User: What is the target, and where does the binder sit on it?

Target sequence: MSYRYTFDTGINAFRIRFEGRVDMEEILKSDREIIGEPQWADSRRILTHLDIDADLSALTLQKYLKVAMPYMDATRDIRGRGTREAWVIPARWNSPIIQVWEQLPHKDEHHAFAVFDTEPEALAWLLQSVVQAR

Starting minibinder: NERPVYSSLAGQQIVVLVAYARLGRFTREDLKFVKEVFKEMMEEKPEIREDLKEIRKEFPEAKEIIDEILKN

Computed backbone of the complex, before any changes:
Amino acid sequence: MSYRYTFDTGINAFRIRFEGRVDMEEILKSDREIIGEPQWADSRRILTHLDIDADLSALTLQKYLKVAMPYMDATRDIRGRGTREAWVIPARWNSPIIQVWEQLPHKDEHHAFAVFDTEPEALAWLLQSVVQAR
Amino acid sequence: NERPVYSSLAGQQIVVLVAYARLGRFTREDLKFVKEVFKEMMEEKPEIREDLKEIRKEFPEAKEIIDEILKN
Repeated sequence: MSYRYTFDTGINAFRIRFEGRVDMEEILKSDREIIGEPQWADSRRILTHLDIDADLSALTLQKYLKVAMPYMDATRDIRGRGTREAWVIPARWNSPIIQVWEQLPHKDEHHAFAVFDTEPEALAWLLQSVVQAR
Repeated sequence: NERPVYSSLAGQQIVVLVAYARLGRFTREDLKFVKEVFKEMMEEKPEIREDLKEIRKEFPEAKEIIDEILKN
């Protein structure tokens, strides 16, 4: 098991931590579990942490195109609108897929995604975004 | 009418590939793999070929990538 998640009532968001070698299937499995939780409909927010030892080398363009994107398409209705995910990823760890993920239109009112160096920055964005000014 | 052609799965995959290319991360091996992925998709859903032609018209930056895919 390379991930653990809980629901944090203090911020009304799911917290998940990945450790060891992270692959696309595990990310998506955890996502499917979280969006099936009773609290999901009233939260729709995830804060994701990578452990210091996390290895992202298995996150490839191939996995993203063939596995992740079809999954996101197939689960769009279950996930719902107005969802947000913030990932806390130490700056020394760059996955090309995460960089591409940042480039995608996360201003979509259905799903927003953002990557941060630190948890305080991630939380500030995750909690502020309910009030859209843009 | 609220879903432009590139809002489909195939269209979003093209958007990702253009972003990957902009970052200088798109290699010849990536292109080979992409052509195989879309070949399989078009064999299963032939209408994707027409979708790609429409995306090419709407998204000129994607033209080169789509042209390579359509050579399958």

Advisor: The target is a STAS/SEC14 domain-containing protein from Maricaulis. Its site is mostly helical, with nonpolar residues such as Leu61, Leu65, Met69, Pro96 and Val100 alongside charged ones such as Lys66 and Asp73. The 72-residue binder meets it mainly through two helices. All structures and binding outcomes here are predictions, with no measured affinities behind them.

User: What does Asp30→Val do in the binder's second helix?

Advisor: Predicted affinity decreases sharply. Asp30 lies against target Leu61, which might seem to suit valine, but the variant has no reliable bound position. The carboxylate may matter in a way this contact doesn't reveal.

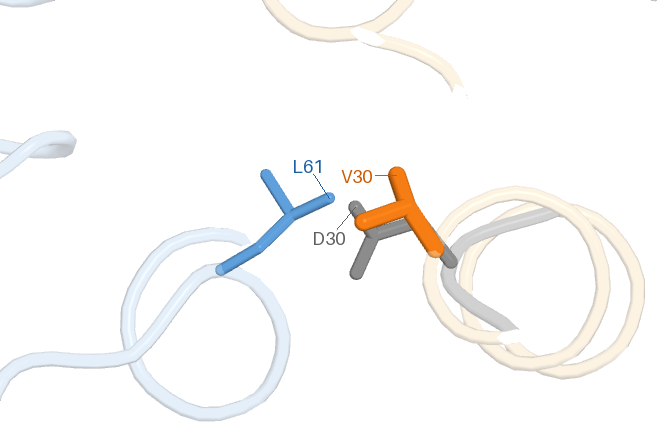
Asp30→Val laid onto the earlier pose near target Leu61, with the old side chain gray, the new one orange and target residues blue. These views use one predicted model apiece and draw its polar contacts as dashes; the text follows the consensus of the predictions, so the two can differ.

User: And Val16→Ala, in the first helix?

Advisor: The predicted effect is positive, making this the best design so far. Valine touches target Tyr64, Met69 and Leu104, while alanine keeps only Met69. However, binder Val15, Tyr20 and Leu23 gain contacts with target Leu104, Ile97 and Pro96, respectively. A smaller side chain may let the whole helix settle more closely.

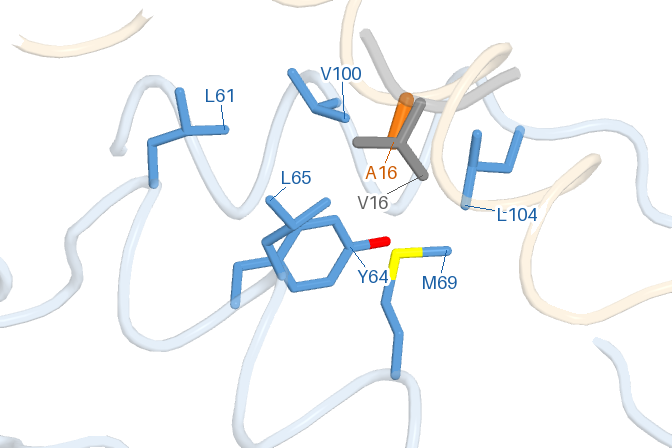
Val16→Ala among target Tyr64, Leu65, Met69 and Leu104.

User: With Ala16 kept, what about Arg3→Met, Gln13→His and Tyr20→Thr together?

Advisor: They are predicted to destabilize the complex greatly. Beforehand, Arg3 grazes target Lys107, Gln13 hydrogen-bonds to the backbone of target Leu65, and Tyr20 spans target Leu61, Pro96, Ile97 and Val100. Afterwards the binder cannot be placed with confidence. Losing the ring is a plausible cause, but no mutation is isolated.

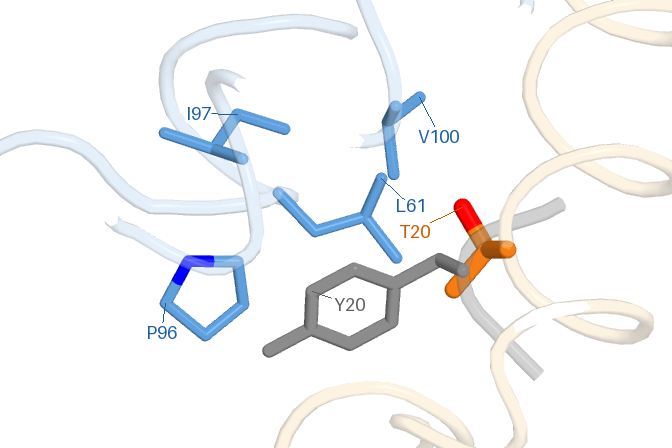
Tyr20→Thr with target Leu61, Pro96, Ile97 and Val100.

User: How does Phe33→Tyr fare in the second helix?

Advisor: The predicted effect is strongly negative. Phenylalanine rests on target Gln62, Leu65 and Lys66, whereas tyrosine retains only Gln62. The added hydroxyl needs room and a polar partner, so it may push the ring out of place.

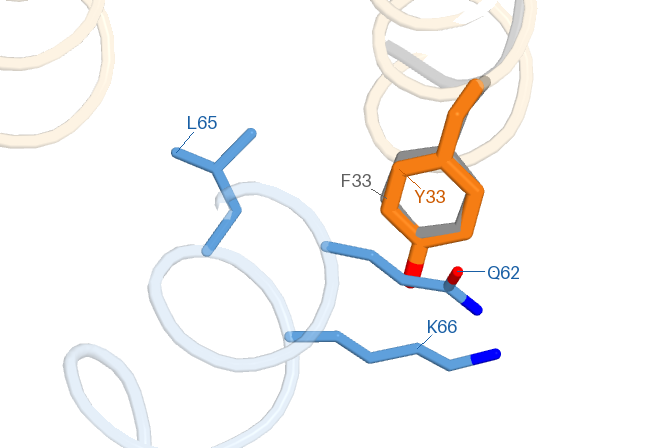
Phe33→Tyr beside target Gln62, Leu65 and Lys66.

User: What about Val37→Leu, one turn along?

Advisor: Predicted affinity increases, and Leu37 joins Ala16 in the best design so far. Valine contacts target Lys66, while leucine only brushes Leu65 and Lys66, so the contacts don't explain the gain. Leucine's greater preference for helices may contribute.

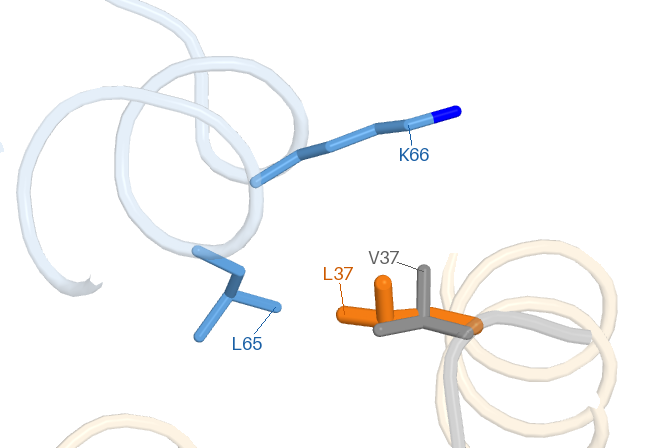
Val37→Leu near target Leu65 and Lys66.

User: What happens with Tyr20→Gln?

Advisor: Predicted affinity decreases steeply. Tyrosine bridges target Leu61, Pro96, Ile97 and Val100 from the first helix, and with glutamine no dependable binding arrangement emerges. This single mutation suggests that the nonpolar patch needs broad coverage, which a flexible amide cannot supply.

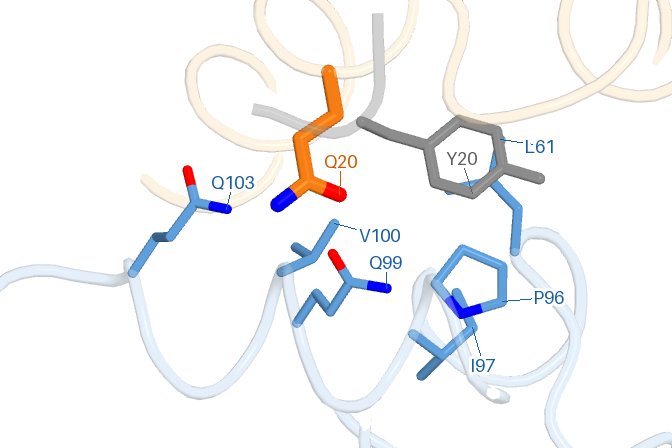
Tyr20→Gln laid onto the earlier pose, near target Leu61, Pro96, Ile97 and Val100.

User: And Leu9→Met with Tyr20→Ile and Phe33→Ser?

Advisor: This combination has a large negative predicted effect. It replaces the side chains covering target Met69, Pro70 and Asp73 (Leu9), the patch around Val100 (Tyr20), and Gln62 and Lys66 (Phe33), leaving the binder's placement uncertain. Removing both aromatic rings probably costs much packing, though the blame cannot be divided.

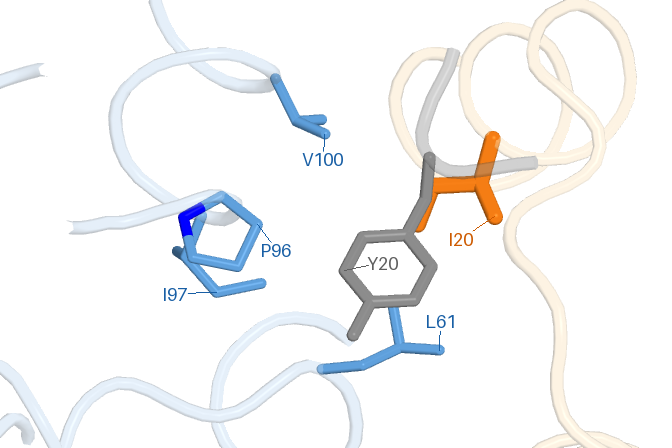
Tyr20→Ile superimposed on the earlier pose, with target Leu61, Pro96, Ile97 and Val100.

User: What does Arg25→His do in the loop between the helices?

Advisor: Predicted affinity is essentially unchanged, so Arg25 stays. Either side chain lies against target Pro96, and binder Leu23 picks up target Gln99 without clear benefit. Arginine's charge appears dispensable here.

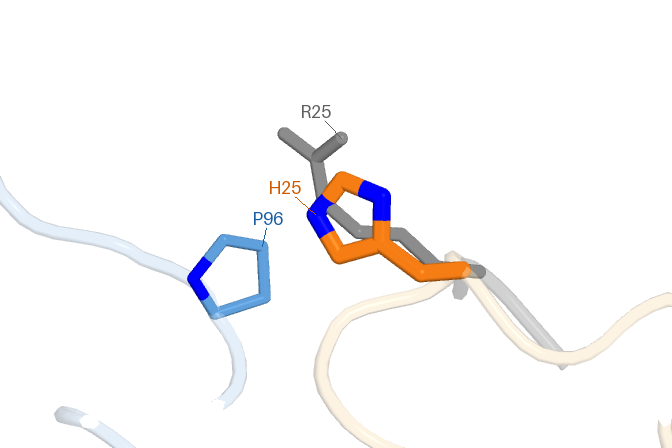
Arg25→His next to target Pro96.

User: How about Leu23→Asn, in the first helix?

Advisor: It is predicted to destabilize the complex. Leucine sits on target Pro96, while asparagine only skims Gln99, Val100 and Gln103. Binder Ala19 also loses target Val100, although binder Val15 gains target Pro105. A polar amide probably suits proline's hydrocarbon ring less well.

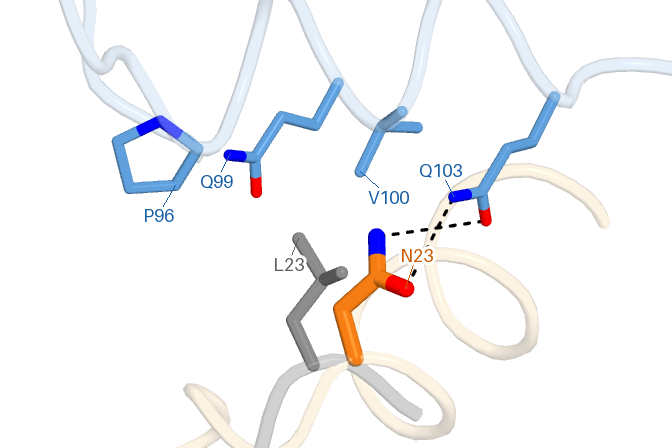
Leu23→Asn with target Pro96, Gln99, Val100 and Gln103.

User: What comes of combining Arg3→Leu, Leu17→Ile and Arg25→His?

Advisor: The trio is predicted to stabilize the complex, and all three enter the best design so far. Near the binder's N-terminus, Arg3 has no steady partner, but Leu3 reaches target Pro105, and nearby Val5 gains target Pro105 and Lys107. In the first helix, Ile17 keeps target Leu65 and gives up Leu61. His25 stays on target Pro96, and binder Leu23 gains target Gln99. Since Arg25→His alone is neutral, the added packing against the target's loop is a plausible explanation, but neither other mutation appears on its own.

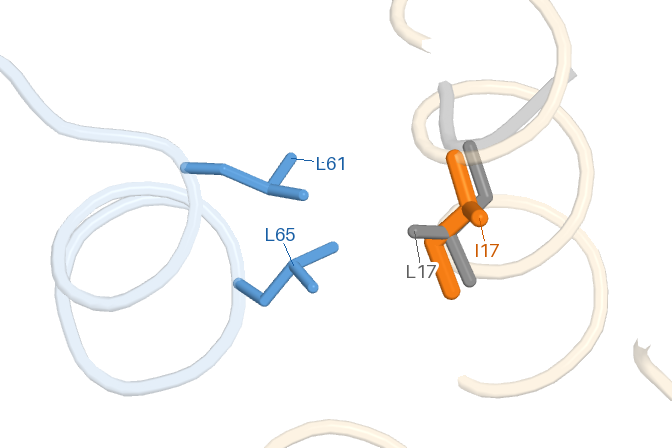
Leu17→Ile beside target Leu61 and Leu65.

User: On that design, what does Gln13→Ile do?

Advisor: Predicted affinity decreases. Both side chains reach from the first helix to target Leu65 and Met69, but isoleucine cannot hydrogen-bond to the Leu65 backbone. Binder Ala16 also loses a contact it has by now with target Leu104. Nonpolar packing apparently cannot replace glutamine's combination of shape and bonding.

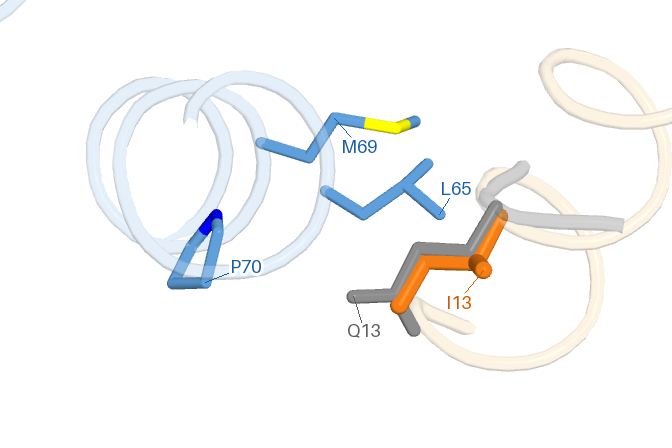
Gln13→Ile with target Leu65, Met69 and Pro70.

User: And Gln13→Trp?

Advisor: The predicted effect is negative. Tryptophan keeps both the backbone hydrogen bond and the contacts with target Leu65 and Met69, yet binder Leu9 loses target Met69 and Pro70. The bond alone therefore seems insufficient: glutamine may work because it is also slim enough to leave its neighbors undisturbed.

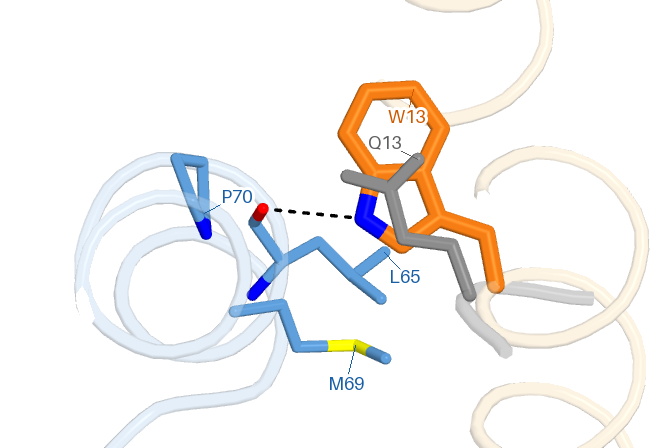
Gln13→Trp with target Leu65, Met69 and Pro70.

User: What about Leu37→Gln?

Advisor: The predicted effect is neutral, and Leu37 remains. Both residues touch target Leu65 in this background. Both also favor helices, consistent with the idea that helix preference matters more here than hydrophobicity.

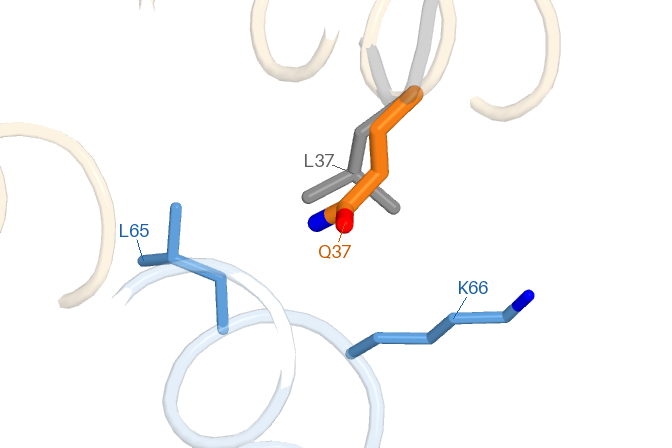
Leu37→Gln near target Leu65 and Lys66.

User: How does the variant with Gln13→Leu, Val15→Ser and Ala16→Val compare?

Advisor: Predicted affinity decreases greatly. Leu13 keeps its packing but loses the hydrogen bond to target Leu65. Ser15 grazes only target Leu104, where valine also grazes Pro105, and Val16 adds target Leu65. Elsewhere, binder Leu3 gains target Leu104, but Val5 loses target Lys107 and Leu9 loses target Met69 and Pro70. Earlier single mutations make positions 13 and 16 both suspect, without clearing Ser15.

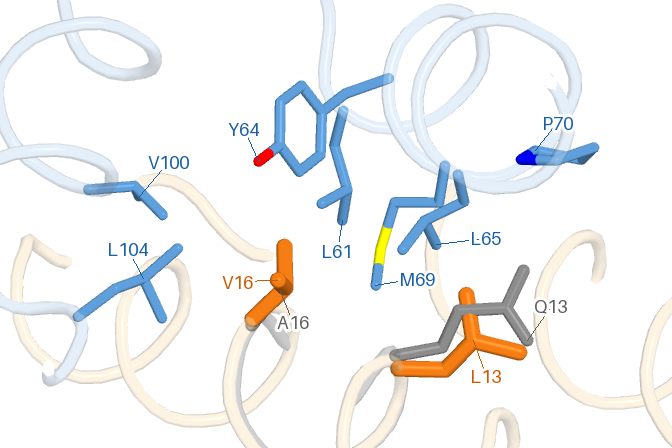
Ala16→Val and Gln13→Leu among target Tyr64, Leu65, Met69 and Leu104.

User: And Ala19→Phe, Tyr20→Val and Phe33→Gln?

Advisor: Together they are predicted to destabilize the complex severely. Ala19 and Tyr20 ordinarily share target Val100, and Phe33 covers target Gln62 and Lys66, but this variant finds no convincing placement. A ring at position 19 apparently fails to make up for those removed, and might itself crowd the interface.

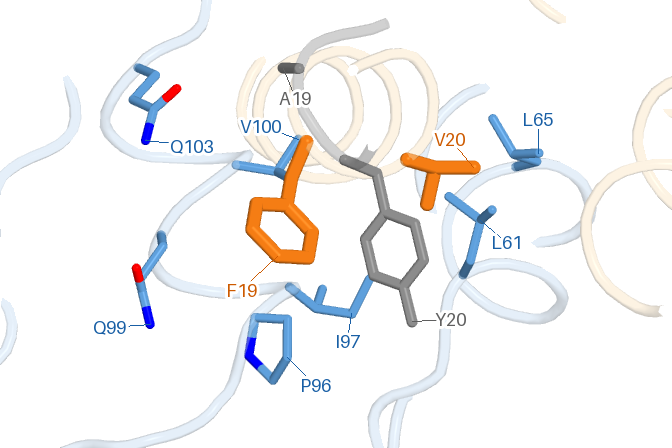
Tyr20→Val and Ala19→Phe laid onto the earlier pose, near target Leu61, Pro96, Ile97 and Val100.

User: What does Gln12→Arg do in the first helix?

Advisor: Predicted affinity stays about level, so Gln12 is retained. Glutamine scarcely reaches target Met69, whereas arginine forms a salt bridge with target Asp73. However, it also approaches the positive target Arg76, while binder Leu9 loses target Asp73 and Leu37 loses target Leu65. These costs may cancel the attraction.

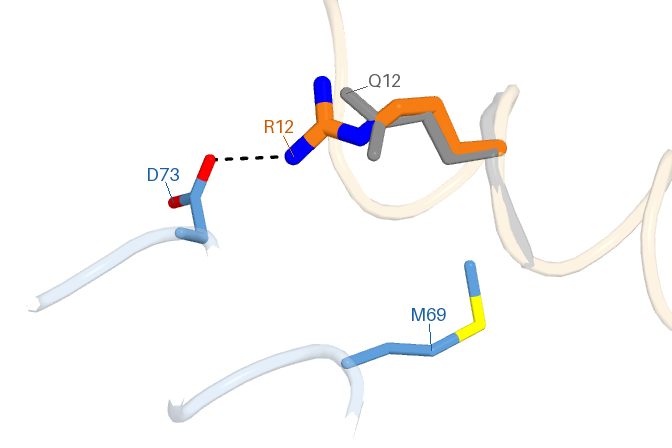
Gln12→Arg with target Met69 and Asp73.

User: Which design is best overall?

Advisor: The one carrying Arg3→Leu, Val16→Ala, Leu17→Ile, Arg25→His and Val37→Leu. Its predicted binding is far better than the starting design's, and its interface is modelled with confidence.

Final sequence: NELPVYSSLAGQQIVAIVAYARLGHFTREDLKFVKELFKEMMEEKPEIREDLKEIRKEFPEAKEIIDEILKN

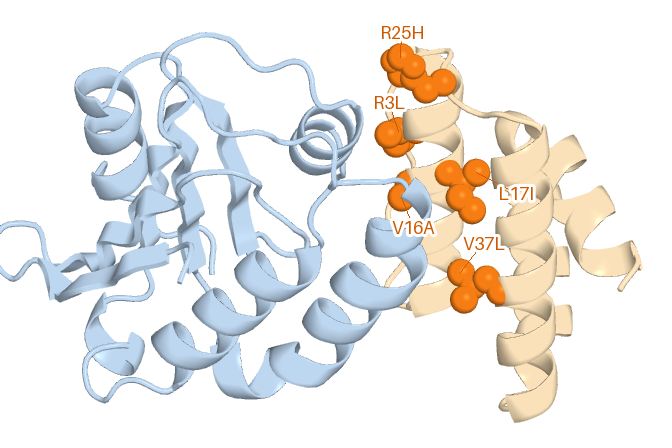
The whole final complex, with the target pale blue, the binder pale orange and side chains that differ from the start as orange spheres.

User: What does this target want from a binder?

Advisor: The predictions favor a closely fitting, largely nonpolar first helix. Binder Tyr20 supplies a broad ring across target Leu61, Pro96, Ile97 and Val100, and Gln13 offers a slim hydrogen-bond donor to the target's Leu65 backbone. Binder position 16 does better small, and position 23 nonpolar. In the second helix, the predictions favor Asp30, Phe33 and a helix-friendly residue at 37. Leu3 and Ile17 are supported only as part of a combination, while positions 12 and 25 tolerate the alternatives tried.

They argue against removing the ring at 20, putting bulky or purely nonpolar residues at 13, adding a hydroxyl at 33 or placing valine at 30. They also show no net reward for a salt bridge that brings a like charge close and gives up packing elsewhere.